Scientist: The target is a DUF985 domain-containing protein, with this sequence: MNEKNSEYWIKNLGLIPHPEGGYYKSTYDSNSIFSDSDMVDIGKKRKLYTSIYFLLRSEDISHFHRLKSDELWYYHGGSSLTVHVIDERGEYSELKLGLNIEQGEEPQVLVPKNSIFGSSVMEEGTFSLVGCMVSPGFDFEDFELFDQEELLKEYPQHEKIIRKIALQSK

The starting nanobody is: QVQLVESGGGLVQAGGSLRLSCAASGSTSSIRTIGWYRQAPGKERELVAAIITLVDFPYYADSVKGRFTISRDNAKNTVYLQMNSLKPEDTAVYYCAALIGLSGKLYWGQGTQVTVSS

The predicted pose of the binder on its target:
């Protein structure tokens, strides 16, 4: 008996490829617009929040990128997912998104604004389906995608994970 | 250092088309995103279209989706903006901009005027 696989979810939720890797679809965004000069990092109007479905297969990588807003990740199904984070101080950590509490997984994790982060599925032959919410809401102007060469120049101490998660320079 | 030179602006009637070009020179291998902003008199610059160079991913502002097309010729280090079905609201100075390196700093061209008459 077959369980629902990644192909089922991609088709039935209408997911499309994400430029960082994996598959996504926008689900909800706020009708309210926020514009606050005190939020100096952004400097422009944004929706209060935006959210997506995000699906990552074992063979996919969500490559290292950066946003100017916090991003909450919510487990929905499939295997556990690891979020790889290089914070503003340049320190590396992992956030394990899943249901196995005894193994240090959490069903919900926060990626702080201005982190460089990506994700991968730990188990082979499977996938992870999650929700992601960004507040203030996602805007393309905030999205920065990095390659290995740039990241290695700044963070040579993190070479192993950068070579695994960042896009290769072409 | 990167230099960006725009061309292709001009006067066109509503419903018409123009193609803008942006020639990039210098240290072009470090450009992560390149595209077009526009600024009408008395307004802030706004992003119109861009390409993430690592994955050749195009982005379009909602106001231009379906009418404008961004493309890139890597051999010439040139980015194009094909603007179709132009409206008077598209009147602005159009600037080529490139996002360079890890700092996230934008580099700007000098701009080219697009004027759409009704």
């Amino acid at each position: 008996m077959n369980e629902k696989n990644s192909e089922y979810w991609i088709k039935n939720l209408g997911l499309i490829p994400h430029p960082e890797g994996g598959y996504y679809k926008s689900t909800y965004d706020s009708n309210s617009i926020f514009s606050d000069s005190d939020m100096v990092d952004i400097g422009k109007k944004r929706k209060l929040y935006t959210s997506i479905y995000f699906l990552l297969r074992s063979e996919d990588i969500s490559h290292f990128h950066r946003l100017k807003s916090d991003e909450l990740w919510y487990y929905h199904g499939g295997s556990s997912l690891t979020v790889h984070v290089i914070d503003e101080r340049g320190e590396y950590s992992e956030l394990k998104l899943g249901l196995n509490i005894e193994q240090g997984e959490e069903p919900q994790v926060l990626v702080p604004k201005n982190s460089i982060f990506g994700s991968s599925v730990m188990e082979e032959g499977t996938f992870s389906l999650v929700g992601c919410m960004v507040s203030p809401g996602f805007d393309f102007e905030d999205f920065e995608l990095f390659d290995q060469e740039e990241l290695l120049k700044e963070y040579p101490q993190h070479e192993k994970i950068i070579r695994k998660i960042a896009l290769q320079s072409k | 250092q990167v230099q960006l030179v725009e061309s292709g602006g001009g006067l066109v009637q509503a419903g018409g088309s123009l193609r803008l070009s942006c020639a990039a020179s210098g240290s072009t291998s470090s450009i992560r995103t390149i595209g077009w902003y526009r600024q009408a008199p008395g307004k802030e610059r706004e992003l119109v279209a861009a390409i993430i160079t690592l994955v050749d991913f195009p982005y379009y502002a909602d106001s231009v989706k379906g009418r404008f097309t961004i493309s890139r010729d890597n051999a010439k280090n040139t980015v194009y903006l094909q603007m179709n079905s132009l409206k008077p609201e598209d009147t602005a100075v159009y600037y080529c901009a490139a996002l360079i390196g890890l700092s996230g700093k934008l580099y700007w061209g000098q701009g080219t005027q697009v004027t759409v008459s009704s």

Colleague: All the structures and binding outcomes we discuss are computed predictions, not measurements.

Scientist: Numbering straight along each chain, what happens when the first round changes the binder's leucine 54 to histidine?

Colleague: Leu54, in CDR2, rests against the target's Leu145, Phe146, Asp147 and Leu167. The replacement ranks worse, so the starting design remains the template, our best so far. Histidine loses Leu145 and Phe146, probably because a polar ring suits that greasy patch poorly.

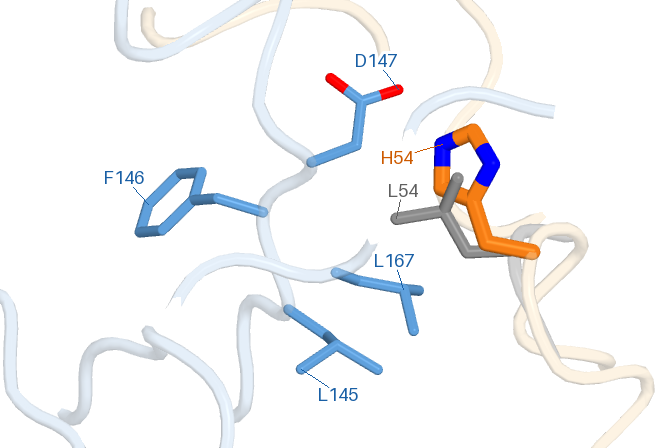
Leucine 54 to histidine, with the old side chain gray, the new one orange, and target Leu145, Phe146, Asp147 and Leu167 blue. Only one of the repeated predictions is pictured each time, with dashes for its possible hydrogen bonds; the description keeps to bonds found in a majority of the models.

Scientist: What about phenylalanine 57 to aspartate?

Colleague: Phe57, also in CDR2, lies against target Pro19 and Phe140. Aspartate ranks worse than the template. It only grazes Pro19 and leaves Phe140, suggesting that a short, charged group cannot cover this nonpolar surface.

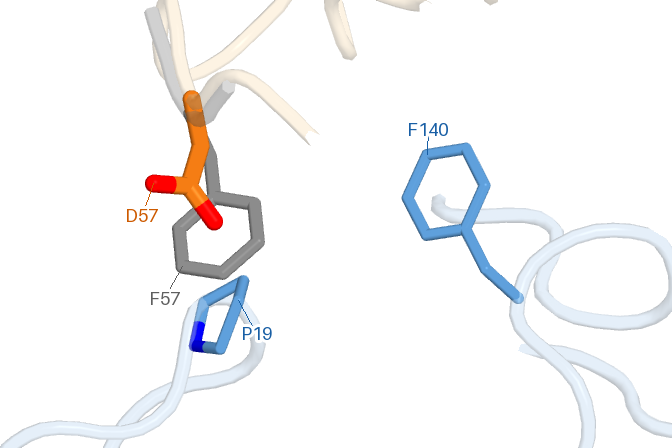
Phenylalanine 57 to aspartate, beside target Pro19 and Phe140.

Scientist: And phenylalanine 57 to isoleucine?

Colleague: That trades the ring on target Pro19 and Phe140 for a branched hydrocarbon, and the design ranks worse. Isoleucine keeps Pro19 but misses Phe140, so hydrophobicity alone seems insufficient.

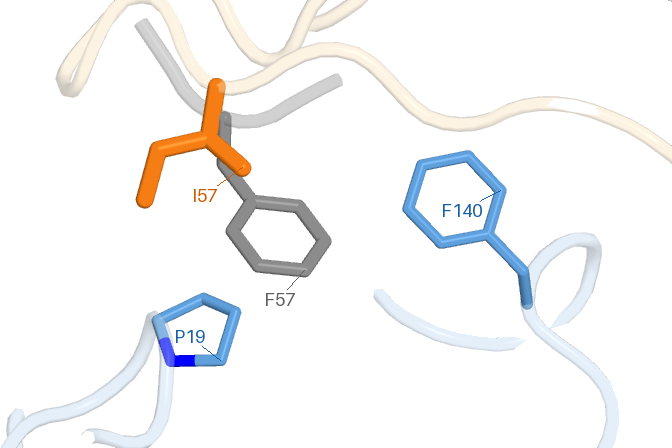
Phenylalanine 57 to isoleucine, with target Pro19 and Phe140.

Scientist: How does valine 55 to tyrosine fare?

Colleague: Val55 in CDR2 touches target Pro19 and Leu145. This round ranks far worse. No reliable bound arrangement is predicted, so there are no new contacts to interpret. The space may simply be too small for tyrosine.

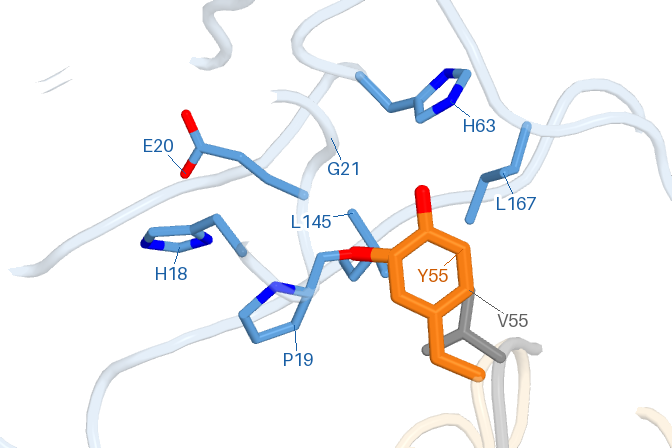
Valine 55 to tyrosine, with target residues including Pro19, His63, Leu145 and Leu167.

Scientist: What does tyrosine 59 to glutamate do?

Colleague: Tyr59 in CDR2 leans on target Phe140. The ranking stays about the same, and the template keeps tyrosine. Glutamate still meets Phe140, so a ring appears dispensable here. Elsewhere, binder Leu99 settles against target Glu144, while binder Arg32 loses its packing against target Glu150.

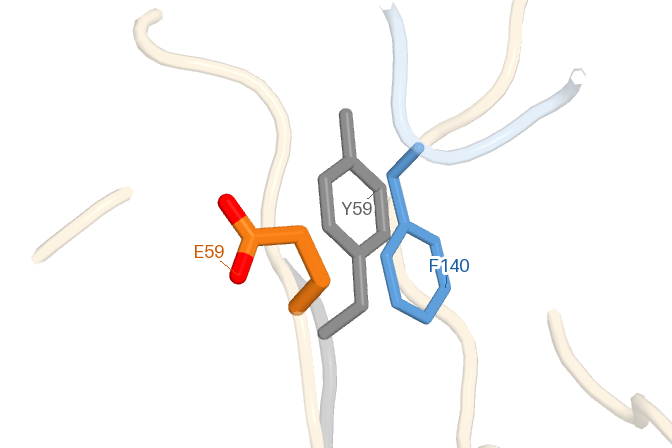
Tyrosine 59 to glutamate, next to target Phe140.

Scientist: In CDR3, what comes of leucine 99 to lysine?

Colleague: Leu99 only brushes target Glu144. Lysine ranks better and enters the template. It donates a hydrogen bond to the backbone of target Glu141. The likely gain is that a nearly idle side chain now has a polar partner, and its positive charge may also suit this acidic stretch.

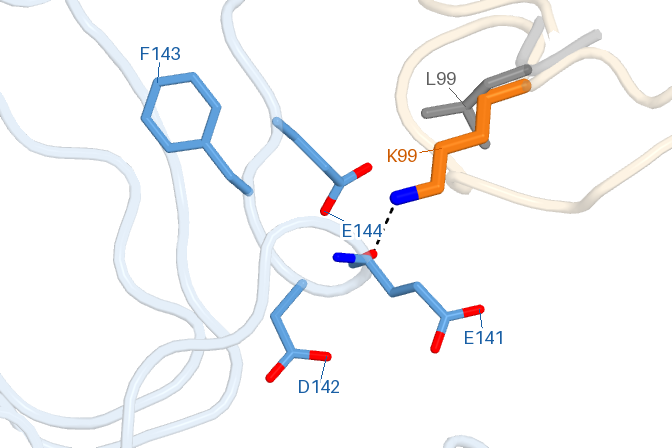
Leucine 99 to lysine, near target Glu141, Asp142, Phe143 and Glu144.

Scientist: With Lys99 in place, how about leucine 54 to phenylalanine?

Colleague: In this template, Leu54 contacts target Leu145, Phe146, Asp147, Leu167 and Ser169. Phenylalanine ranks worse. Only Asp147 remains against it, and binder Ala50 loses target Phe140. A rigid ring perhaps cannot settle where leucine does.

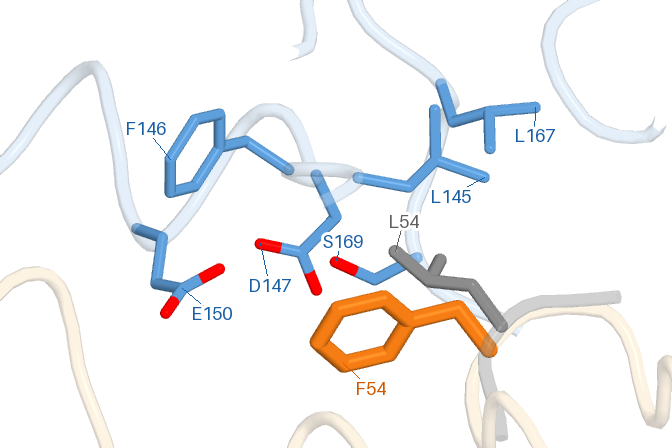
Leucine 54 to phenylalanine, among target Leu145, Phe146, Asp147, Glu150, Leu167 and Ser169.

Scientist: What follows from leucine 102 to tryptophan?

Colleague: Leu102 in CDR3 sits against target Phe146, Glu150 and Glu154, and its backbone hydrogen-bonds to Arg66 and Glu150. The two designs rank about level, so leucine stays. Tryptophan covers target Phe146, Leu151, Glu154 and Tyr155, but those hydrogen bonds disappear, as does one from the backbone of binder Arg45 to target Lys44. The new packing and lost bonds may cancel.

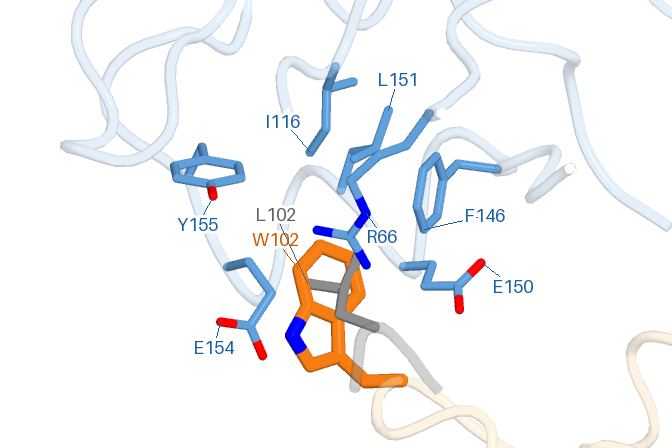
Leucine 102 to tryptophan, with target residues including Arg66, Phe146, Glu150, Leu151, Glu154 and Tyr155.

Scientist: And phenylalanine 57 to leucine?

Colleague: Phe57 now rests just on target Pro19. With leucine, the design ranks worse. Pro19 is still engaged, so the contacts don't explain the drop, though a flat ring may fit proline more closely.

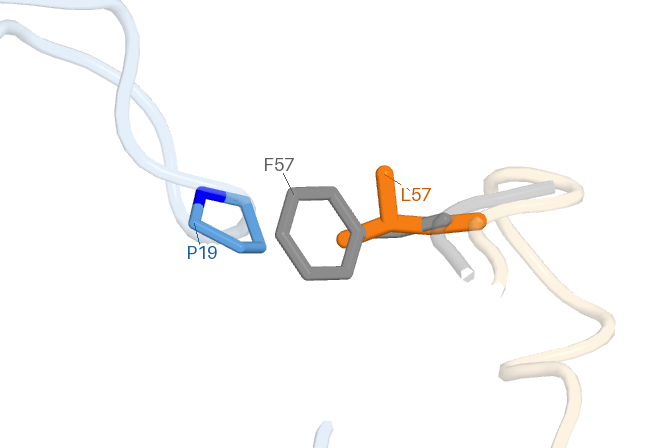
Phenylalanine 57 to leucine, beside target Pro19.

Scientist: What happens with glycine 101 to alanine?

Colleague: Gly101 in CDR3 hardly reaches target Glu150. The ranking is essentially unchanged, and glycine is retained. Alanine also just skims Glu150, so its methyl group apparently adds little. Binder Arg32 gains a salt bridge to target Asp147 but comes off Phe146.

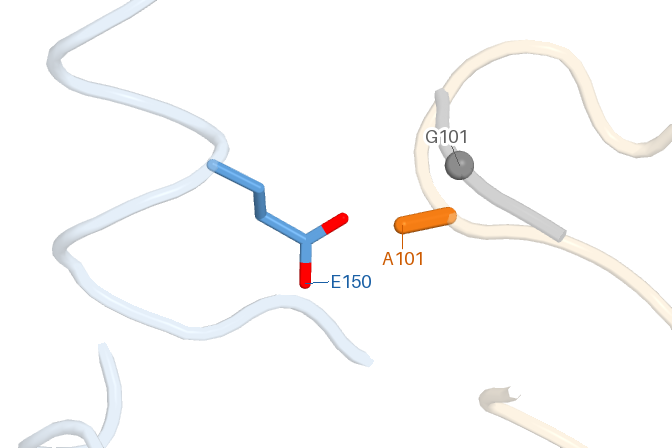
Glycine 101 to alanine, near target Glu150.

Scientist: How does leucine 54 to tyrosine compare?

Colleague: Leucine's neighbors are again target Leu145, Phe146, Asp147, Leu167 and Ser169. Tyrosine ranks worse, even though it keeps all but Ser169 and adds a hydrogen bond to target Glu150. The contacts give no clear reason. Taken with histidine and phenylalanine, it suggests that this site prefers leucine's shape to a ring.

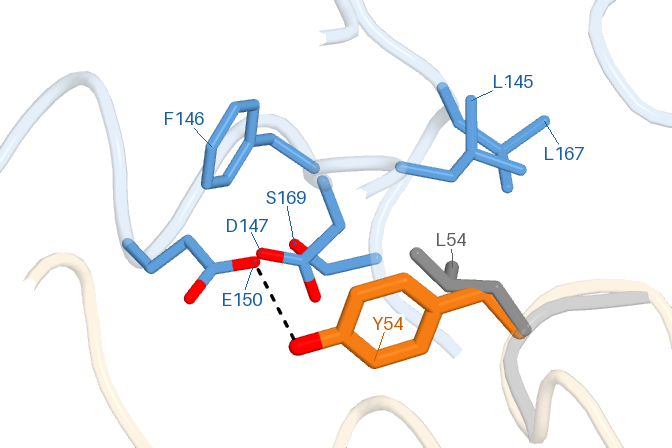
Leucine 54 to tyrosine, among target Leu145, Phe146, Asp147, Glu150, Leu167 and Ser169.

Scientist: In CDR1, what about arginine 32 to tyrosine?

Colleague: Arg32 forms a salt bridge with target Glu150, lies along Phe146 and Glu150, and hydrogen-bonds to the Leu145 backbone. This round is roughly a tie, leaving arginine in the template. Tyrosine contacts target Phe146, Asp147 and Glu150 and hydrogen-bonds to both acids, which plausibly offsets the missing charge. Meanwhile, binder Leu102 gains target Leu151, and binder Leu47 loses target Phe140.

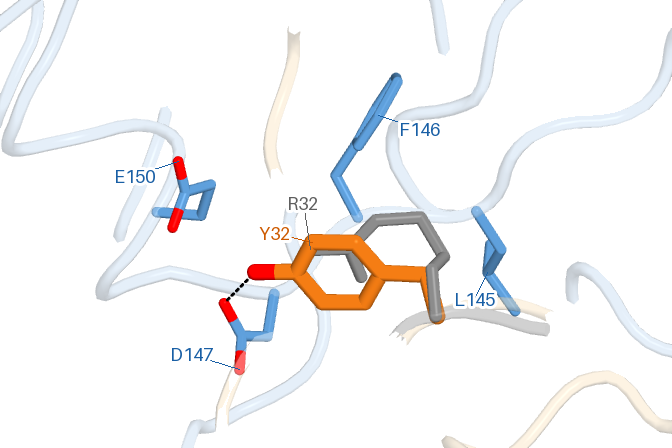
Arginine 32 to tyrosine, with target Leu145, Phe146, Asp147 and Glu150.

Scientist: And phenylalanine 57 to tyrosine?

Colleague: This adds a hydroxyl to the ring lying on target Pro19. It ranks better, so Tyr57 joins Lys99 in the template. The ring stays on Pro19, while binder Arg32 exchanges its contact with target Phe146 for a salt bridge to Asp147. Keeping an aromatic face on proline fits the other results here, but the contacts don't reveal why the hydroxyl helps.

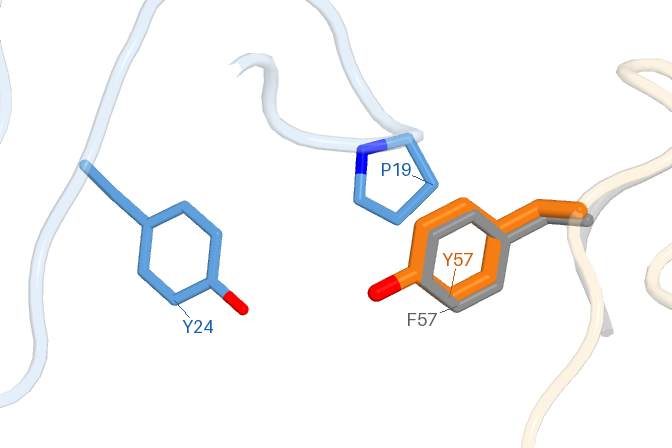
Phenylalanine 57 to tyrosine, near target Pro19 and Tyr24.

Scientist: From there, what does tyrosine 57 to lysine do?

Colleague: It removes the ring from target Pro19, and the result ranks worse. Lysine makes only glancing contact with the proline, presumably because a flexible, charged chain offers no flat face.

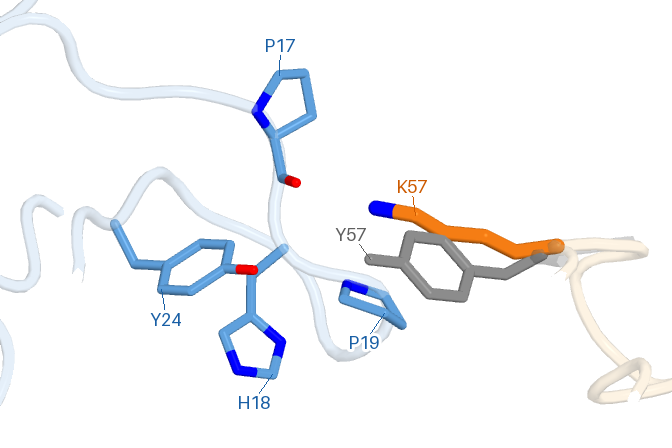
Tyrosine 57 to lysine, with target Pro17, His18, Pro19 and Tyr24.

Scientist: How about isoleucine 52 to leucine?

Colleague: Ile52 in CDR2 nestles among target Pro19, Phe140, Phe143 and Leu145. Leucine ranks better and is carried forward. It keeps all of these but Leu145, and binder Ala50 loses target Phe140, so added contacts cannot account for the gain. Moving the branch point might let the side chain sit more comfortably.

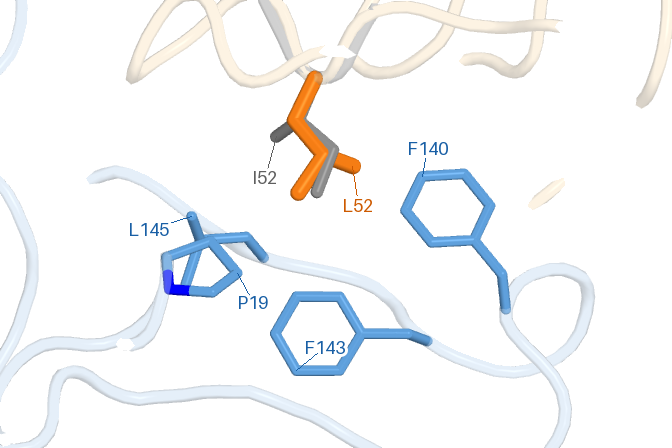
Isoleucine 52 to leucine, among target Pro19, Phe140, Phe143 and Leu145.

Scientist: Which design is best overall?

Colleague: The one combining leucine 99 to lysine, phenylalanine 57 to tyrosine and isoleucine 52 to leucine. It ranks far better than the start, and its interface is predicted with confidence. Its sequence is: QVQLVESGGGLVQAGGSLRLSCAASGSTSSIRTIGWYRQAPGKERELVAAILTLVDYPYYADSVKGRFTISRDNAKNTVYLQMNSLKPEDTAVYYCAAKIGLSGKLYWGQGTQVTVSS

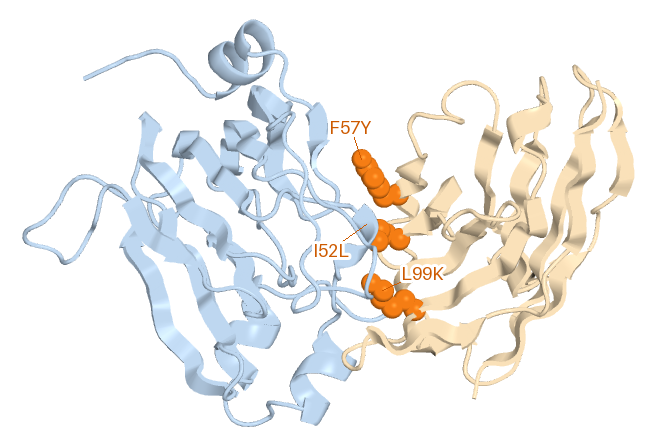
The final complex, with the target pale blue, the binder pale orange, and binder Leu52, Tyr57 and Lys99 as orange spheres.

Scientist: So what does this target want from a binder?

Colleague: The predictions favor a closely fitted, largely hydrophobic CDR2. That means leucine at 52 against target Pro19, Phe140 and Phe143, leucine at 54 against Phe146, Asp147 and Leu167, and compact valine at 55 against Leu145 and Leu167. At 57 they favor an aromatic ring, preferably tyrosine, over target Pro19 and Phe140.

Around that core, they favor polar partners for the target's acidic surface. Binder Lys99 bonds to the backbone of target Glu141, and the binder's framework Tyr37, never varied, also bonds to that residue. Binder Arg32 pairs with target Asp147 and Glu150, though tyrosine does about as well. Binder Leu102 covers target Phe146, Leu151 and Glu154 while its backbone bonds to Arg66 and Glu150.

The replacements tried at binder positions 59, 101 and 102 make little difference. The predictions argue against rings at 54, nonaromatic side chains at 57 and, most strongly, bulky tyrosine at 55.